# Nanobody replacements at a loop-and-helix surface of a bacterial glutathione peroxidase

The surface covered by the nanobody on this bacterial glutathione peroxidase was formed by glycine-rich loops and neighbouring helices. The loops presented backbone groups, two glutamates and a tryptophan, while the helices supplied aromatic, aliphatic and polar side chains.

Target sequence: MKKLLYLLILLSSTAMAQGSFYDFKMASIDGETIDFSKYKGQKVLIVNTASECGYTPQYEDLQALHEQFGGKVTVLGFPANNFGGQEPGSNLQIAQFCKKNYGVSFQLFEKIDVVGKNTAPLYTWLEKQTGKAPTWNFCKYLIDENGKVVQFFPSAVNPMDEQVTGLL

Starting nanobody sequence: QVQLVESGGGLVQAGGSLRLSCAASGFSIMFANIAWFRRAPGKEREFVAYIGPIAGRTEYTDSVKGRFTISRDHAKNTVSLQMNSLRPEDTAVYYCAKVLRYPNGEEYYWGQGTRVTVSA

Residues were numbered sequentially along each chain, without an antibody numbering scheme. Each candidate was made from the best design so far, the current lead, and compared with it. All structures, and every gain, loss or neutral effect, were computed rather than measured.

## N33R

Arginine replaced the binder's Asn33 in CDR1, whose contacts were unknown because the starting design could not be placed reliably on the target. The candidate scored below the start. Its placement was also uncertain, leaving the loss unexplained.

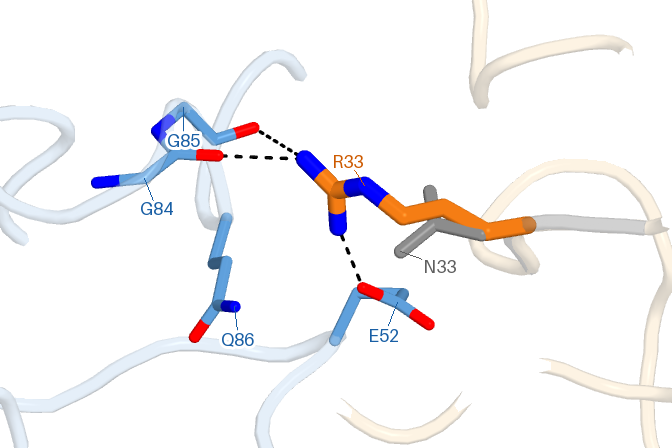
N33R near target Glu52, Gly84, Gly85 and Gln86, with the old binder laid onto the new pose (old side chain gray, new orange, target residues blue). These views use one predicted model apiece and draw its polar contacts as dashes; some don't hold up in repeat predictions, and the text doesn't count them.

## N33D

The same asparagine was changed to aspartate, which has a similar shape but a negative charge. This replacement was predicted to be damaging, and no dependable binding mode emerged.

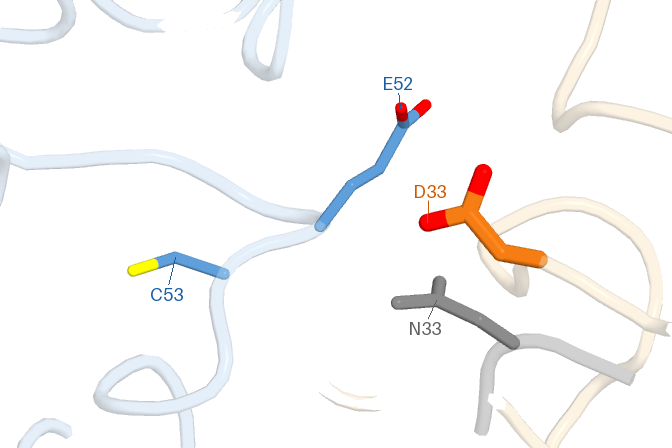
N33D beside target Glu52 and Cys53.

## N33H/P53L

Histidine at binder position 33 was combined with leucine in place of CDR2 Pro53, whose contacts were likewise undefined. The pair scored below the start. Without a reliable structure, the loss could not be traced to either replacement.

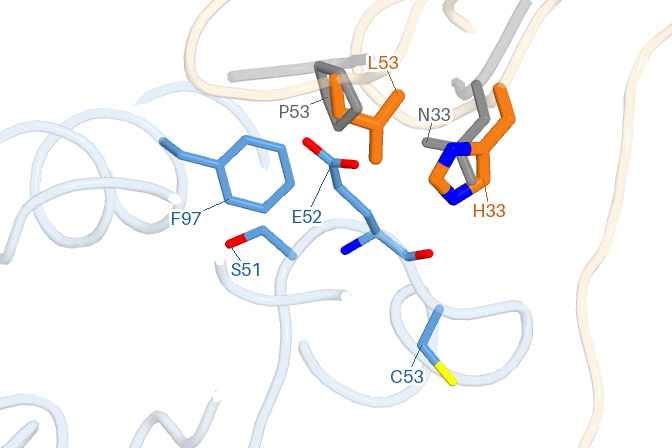
N33H/P53L with target Ser51, Glu52, Cys53 and Phe97.

## P53K/R101H

The binder's Pro53 became lysine and its CDR3 Arg101 became histidine; neither had established partners. The combination was predicted to be damaging, and the complex remained too uncertain to interpret.

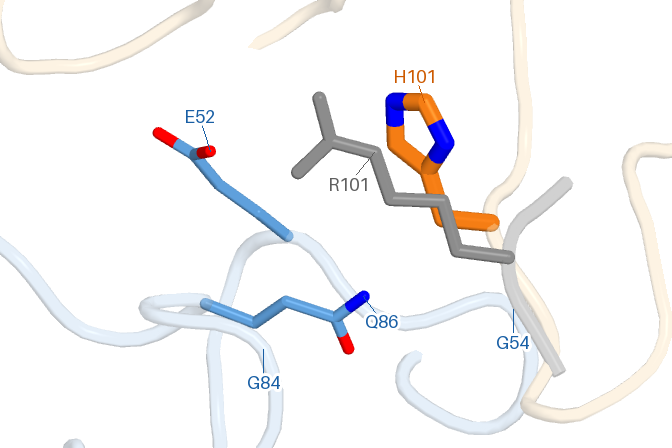
R101H with target Glu52, Gly54, Gly84 and Gln86.

## I54L

Leucine replaced the binder's Ile54 in CDR2, shifting the branch point of a side chain with no assigned contacts. The candidate scored below the start, again without a trustworthy pose to suggest why.

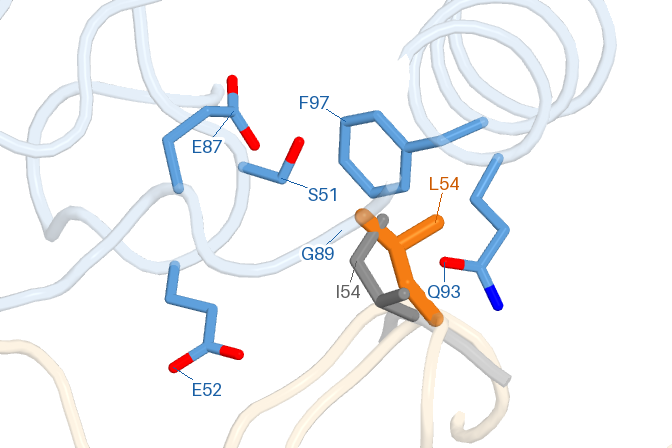
I54L among target Ser51, Glu52, Glu87, Gly89, Gln93 and Phe97.

## P53A

The binder's Pro53, still without known partners, was replaced by alanine. This was predicted to be advantageous, and the candidate became the current lead. The nanobody now adopted a well-defined pose, with Ala53 against target Phe97. Removing the proline ring may have relaxed CDR2 while retaining a small nonpolar group for the aromatic surface.

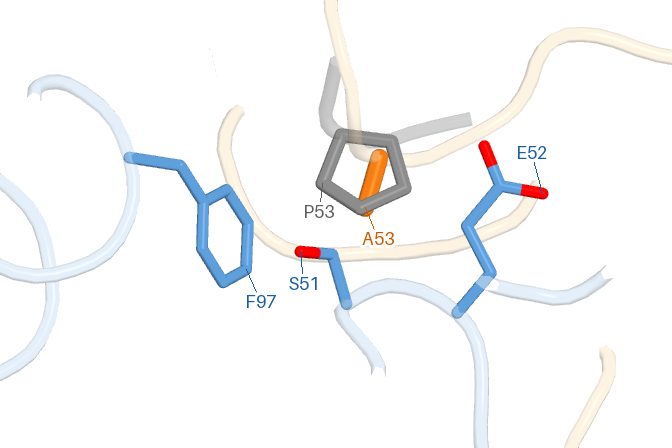
P53A beside target Ser51, Glu52 and Phe97.

## F31T

Threonine replaced the binder's Phe31 in CDR1, which lay against target Asn101. The candidate scored far above the current lead and succeeded it, carrying F31T/P53A forward. Thr31 touched both Asn101 and Tyr102 of the target, suggesting that a compact side chain fitted this helix better than a bulky ring.

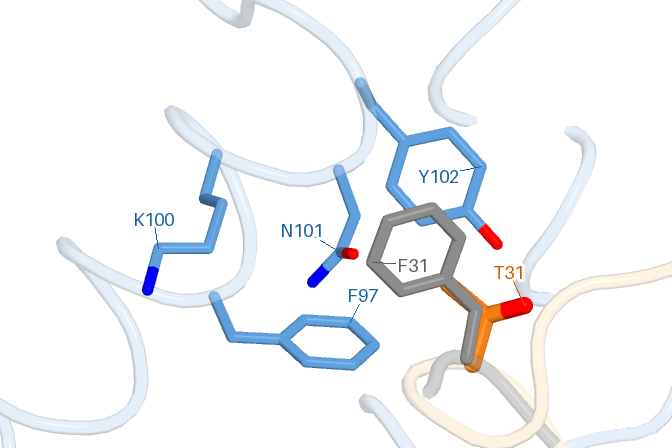
F31T with target Phe97, Lys100, Asn101 and Tyr102.

## I54K/Y102M

Lysine replaced binder Ile54, and methionine replaced binder Tyr102 in CDR3. The isoleucine had nestled among target Ser51, Glu52, Pro88, Gln93, Ile94 and Phe97, its backbone hydrogen-bonded to Glu52, while the tyrosine had rested on target Gly54 and Tyr55. The pair was predicted to be severely damaging, and the defined pose was lost. Burying a charge in a partly hydrophobic pocket was a plausible cause, although neither replacement was tested alone.

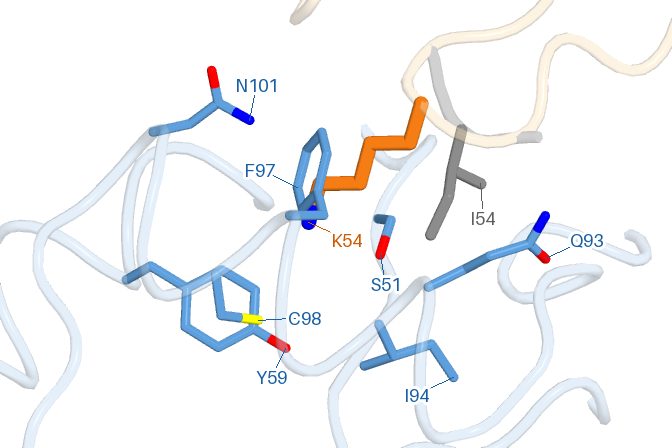
I54K laid onto the earlier design's pose, with target Ser51, Tyr59, Gln93, Ile94, Phe97, Cys98 and Asn101.

## R101K

Lysine replaced binder Arg101, which touched target Gln86, hydrogen-bonded to the backbone of target Gly84 and shared a backbone-to-backbone hydrogen bond with target Gly54. The change was predicted to be tolerated, leaving the current lead in place. Lys101 kept the Gly54 and Gln86 contacts and exchanged the Gly84 bond for a salt bridge with target Glu52, perhaps an even trade.

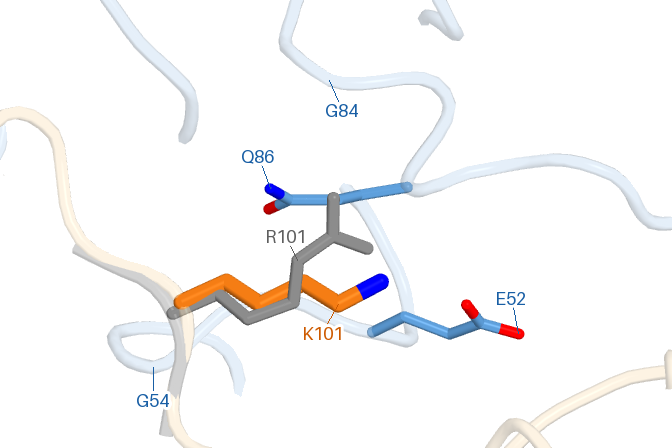
R101K with target Glu52, Gly54, Gly84 and Gln86.

## Y50L/I54T

In CDR2, leucine replaced Tyr50, which hydrogen-bonded to target Glu52, and threonine replaced the pocket-filling Ile54. This candidate scored far below the current lead. Leu50 made no persistent contact. Thr54 kept its backbone bond to Glu52 and gained a hydrogen bond to target Ser51, but touched only those two residues. Lost packing and the missing tyrosine bond may both have contributed.

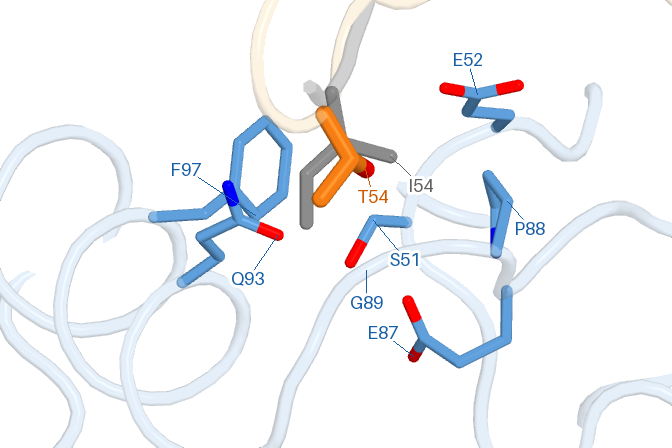
I54T among target Ser51, Glu52, Glu87, Pro88, Gly89, Gln93 and Phe97.

## Y102F

The binder's Tyr102, lying on target Gly54 and Tyr55, became phenylalanine. The candidate scored about level with the current lead, which was retained. Phe102 made the same contacts, so the hydroxyl appeared dispensable.

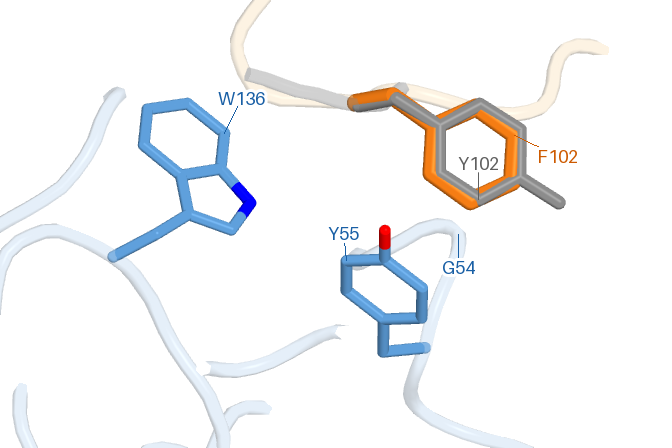
Y102F beside target Gly54, Tyr55 and Trp136.

## Y102L

Leucine replaced the same binder tyrosine, removing the ring that covered target Gly54 and Tyr55. This was predicted to be tolerated but was not carried forward. Leu102 reached both partners, implying that nonpolar bulk could serve without aromaticity.

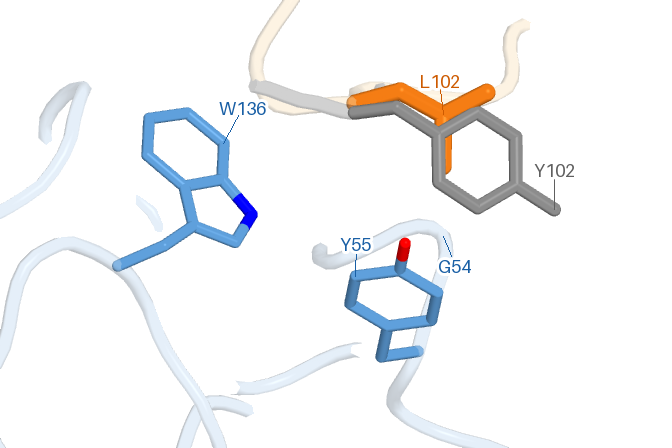
Y102L beside target Gly54, Tyr55 and Trp136.

## T31L

The binder's Thr31, in contact with target Asn101 and Tyr102, was changed to leucine. The result scored far below the current lead. Leu31 touched the same residues, so the contacts did not explain the loss. Taken with phenylalanine, it suggested that larger hydrophobic side chains suited this position poorly.

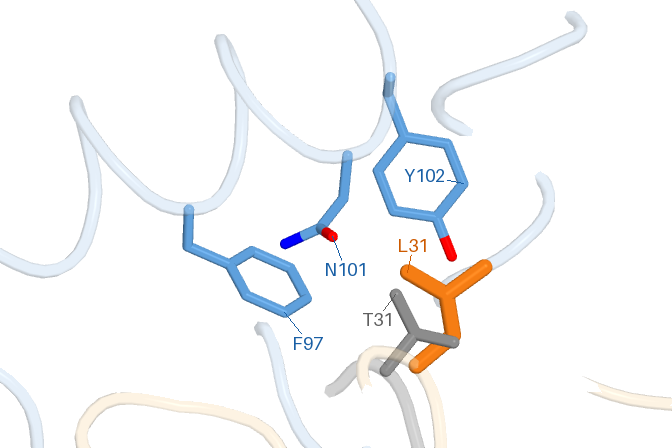
T31L with target Phe97, Asn101 and Tyr102.

## I54T

Threonine alone replaced binder Ile54, which bridged the target's loops and helix. The replacement was predicted to be damaging. Thr54 retained the backbone bond to target Glu52, added another hydrogen bond to it and touched Pro88, but lost Ser51, Gln93, Ile94 and Phe97. Binder Arg57 also gained a hydrogen bond to the backbone of target Gly85. The new polar bonds apparently did not repay the lost packing. The penalty was smaller than for Y50L/I54T, suggesting that Y50L had added its own cost.

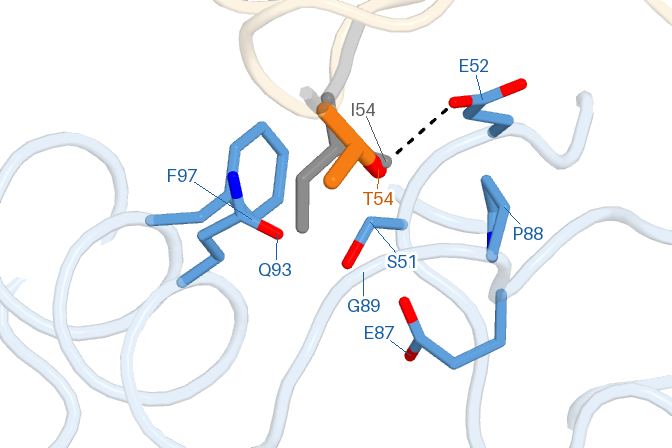
I54T with target Ser51, Glu52, Glu87, Pro88, Gly89, Gln93 and Phe97.

## Y102G

Glycine replaced binder Tyr102, deleting the side chain that met target Gly54 and Tyr55. The candidate scored below the current lead. Gly102 lost both contacts and merely grazed target Trp136, consistent with a need for the bulk that phenylalanine and leucine had preserved.

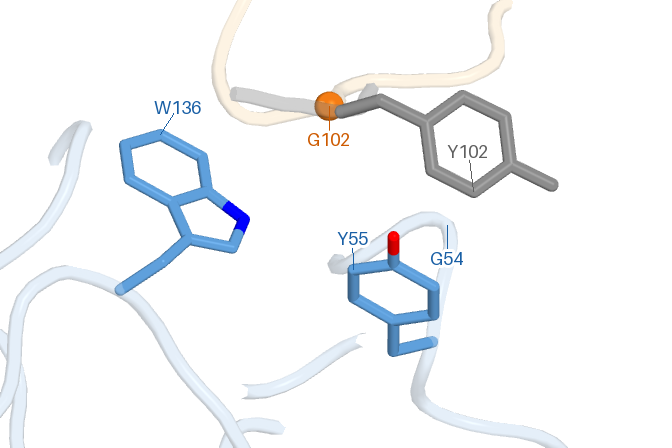
Y102G beside target Gly54, Tyr55 and Trp136.

## A53G

The binder's Ala53, which leaned on target Phe97, became glycine. This was predicted to be strongly damaging, and the nanobody could no longer be placed reliably. Loss of the methyl contact, greater loop flexibility or both may have been responsible.

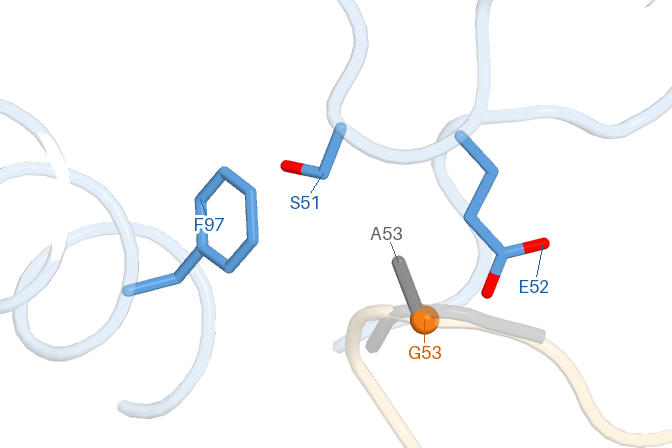
A53G beside target Ser51, Glu52 and Phe97.

## Y50W/R101Y

Tryptophan replaced binder Tyr50, the hydrogen-bond partner of target Glu52, and tyrosine replaced binder Arg101, which engaged target Gly54, Gly84 and Gln86. The pair scored above the current lead and was kept. Trp50 only brushed Glu52, while Tyr101 preserved the Gly54 backbone bond and Gln86 contact but lost the Gly84 bond. The backbone of binder Ala53 gained a hydrogen bond to Glu52. A small resettling of CDR2 may have helped, but neither replacement could be credited separately.

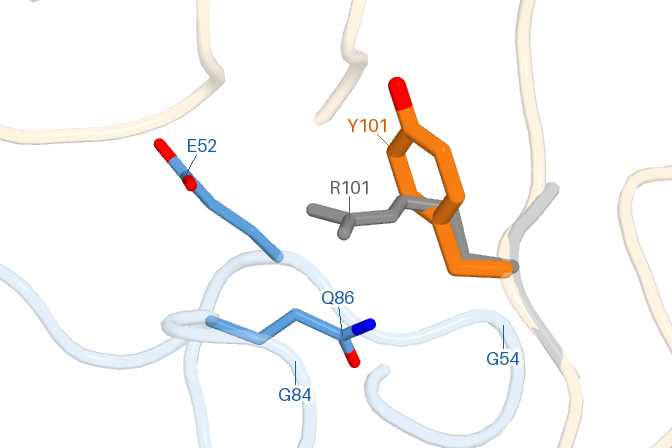
R101Y with target Glu52, Gly54, Gly84 and Gln86.

## F31T/Y50W/P53A/R101Y

The best design overall carried these four replacements. It scored far above the start, and its interface was predicted with confidence.

Final nanobody sequence: QVQLVESGGGLVQAGGSLRLSCAASGFSIMTANIAWFRRAPGKEREFVAWIGAIAGRTEYTDSVKGRFTISRDHAKNTVSLQMNSLRPEDTAVYYCAKVLYYPNGEEYYWGQGTRVTVSA

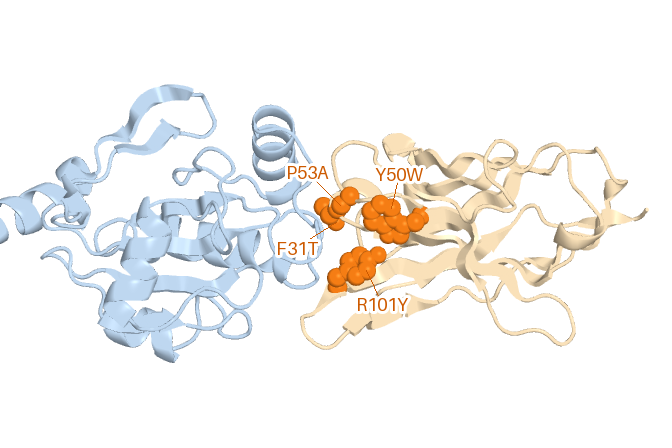
The final complex, with the target pale blue, the binder pale orange and the F31T/Y50W/P53A/R101Y side chains as orange spheres.

The predictions favored a binder anchored by Ile54 in the pocket between the target's loops and its helical Gln93, Ile94 and Phe97. Beside that pocket, target Glu52 gathered a polar network: hydrogen bonds from the binder's backbone at Ala53 and Ile54, a salt bridge from binder Arg57, and a bond to its own backbone from binder Asn33. Compact side chains were preferred nearby, with alanine at binder position 53 and threonine at 31.

In CDR3, Leu100 rested on target Gly54, and Pro103 on target Tyr55 and Trp136. Binder position 101 kept its backbone bond to Gly54 as arginine, lysine or tyrosine, the last favored together with Trp50, while position 102 needed aromatic or aliphatic bulk. On the binder, the predictions argued against large hydrophobic residues at 31, charged residues at 33, proline or glycine at 53, glycine at 102 and probably leucine at 50. Every candidate that gave up Ile54 scored below its parent, even when it gained hydrogen bonds.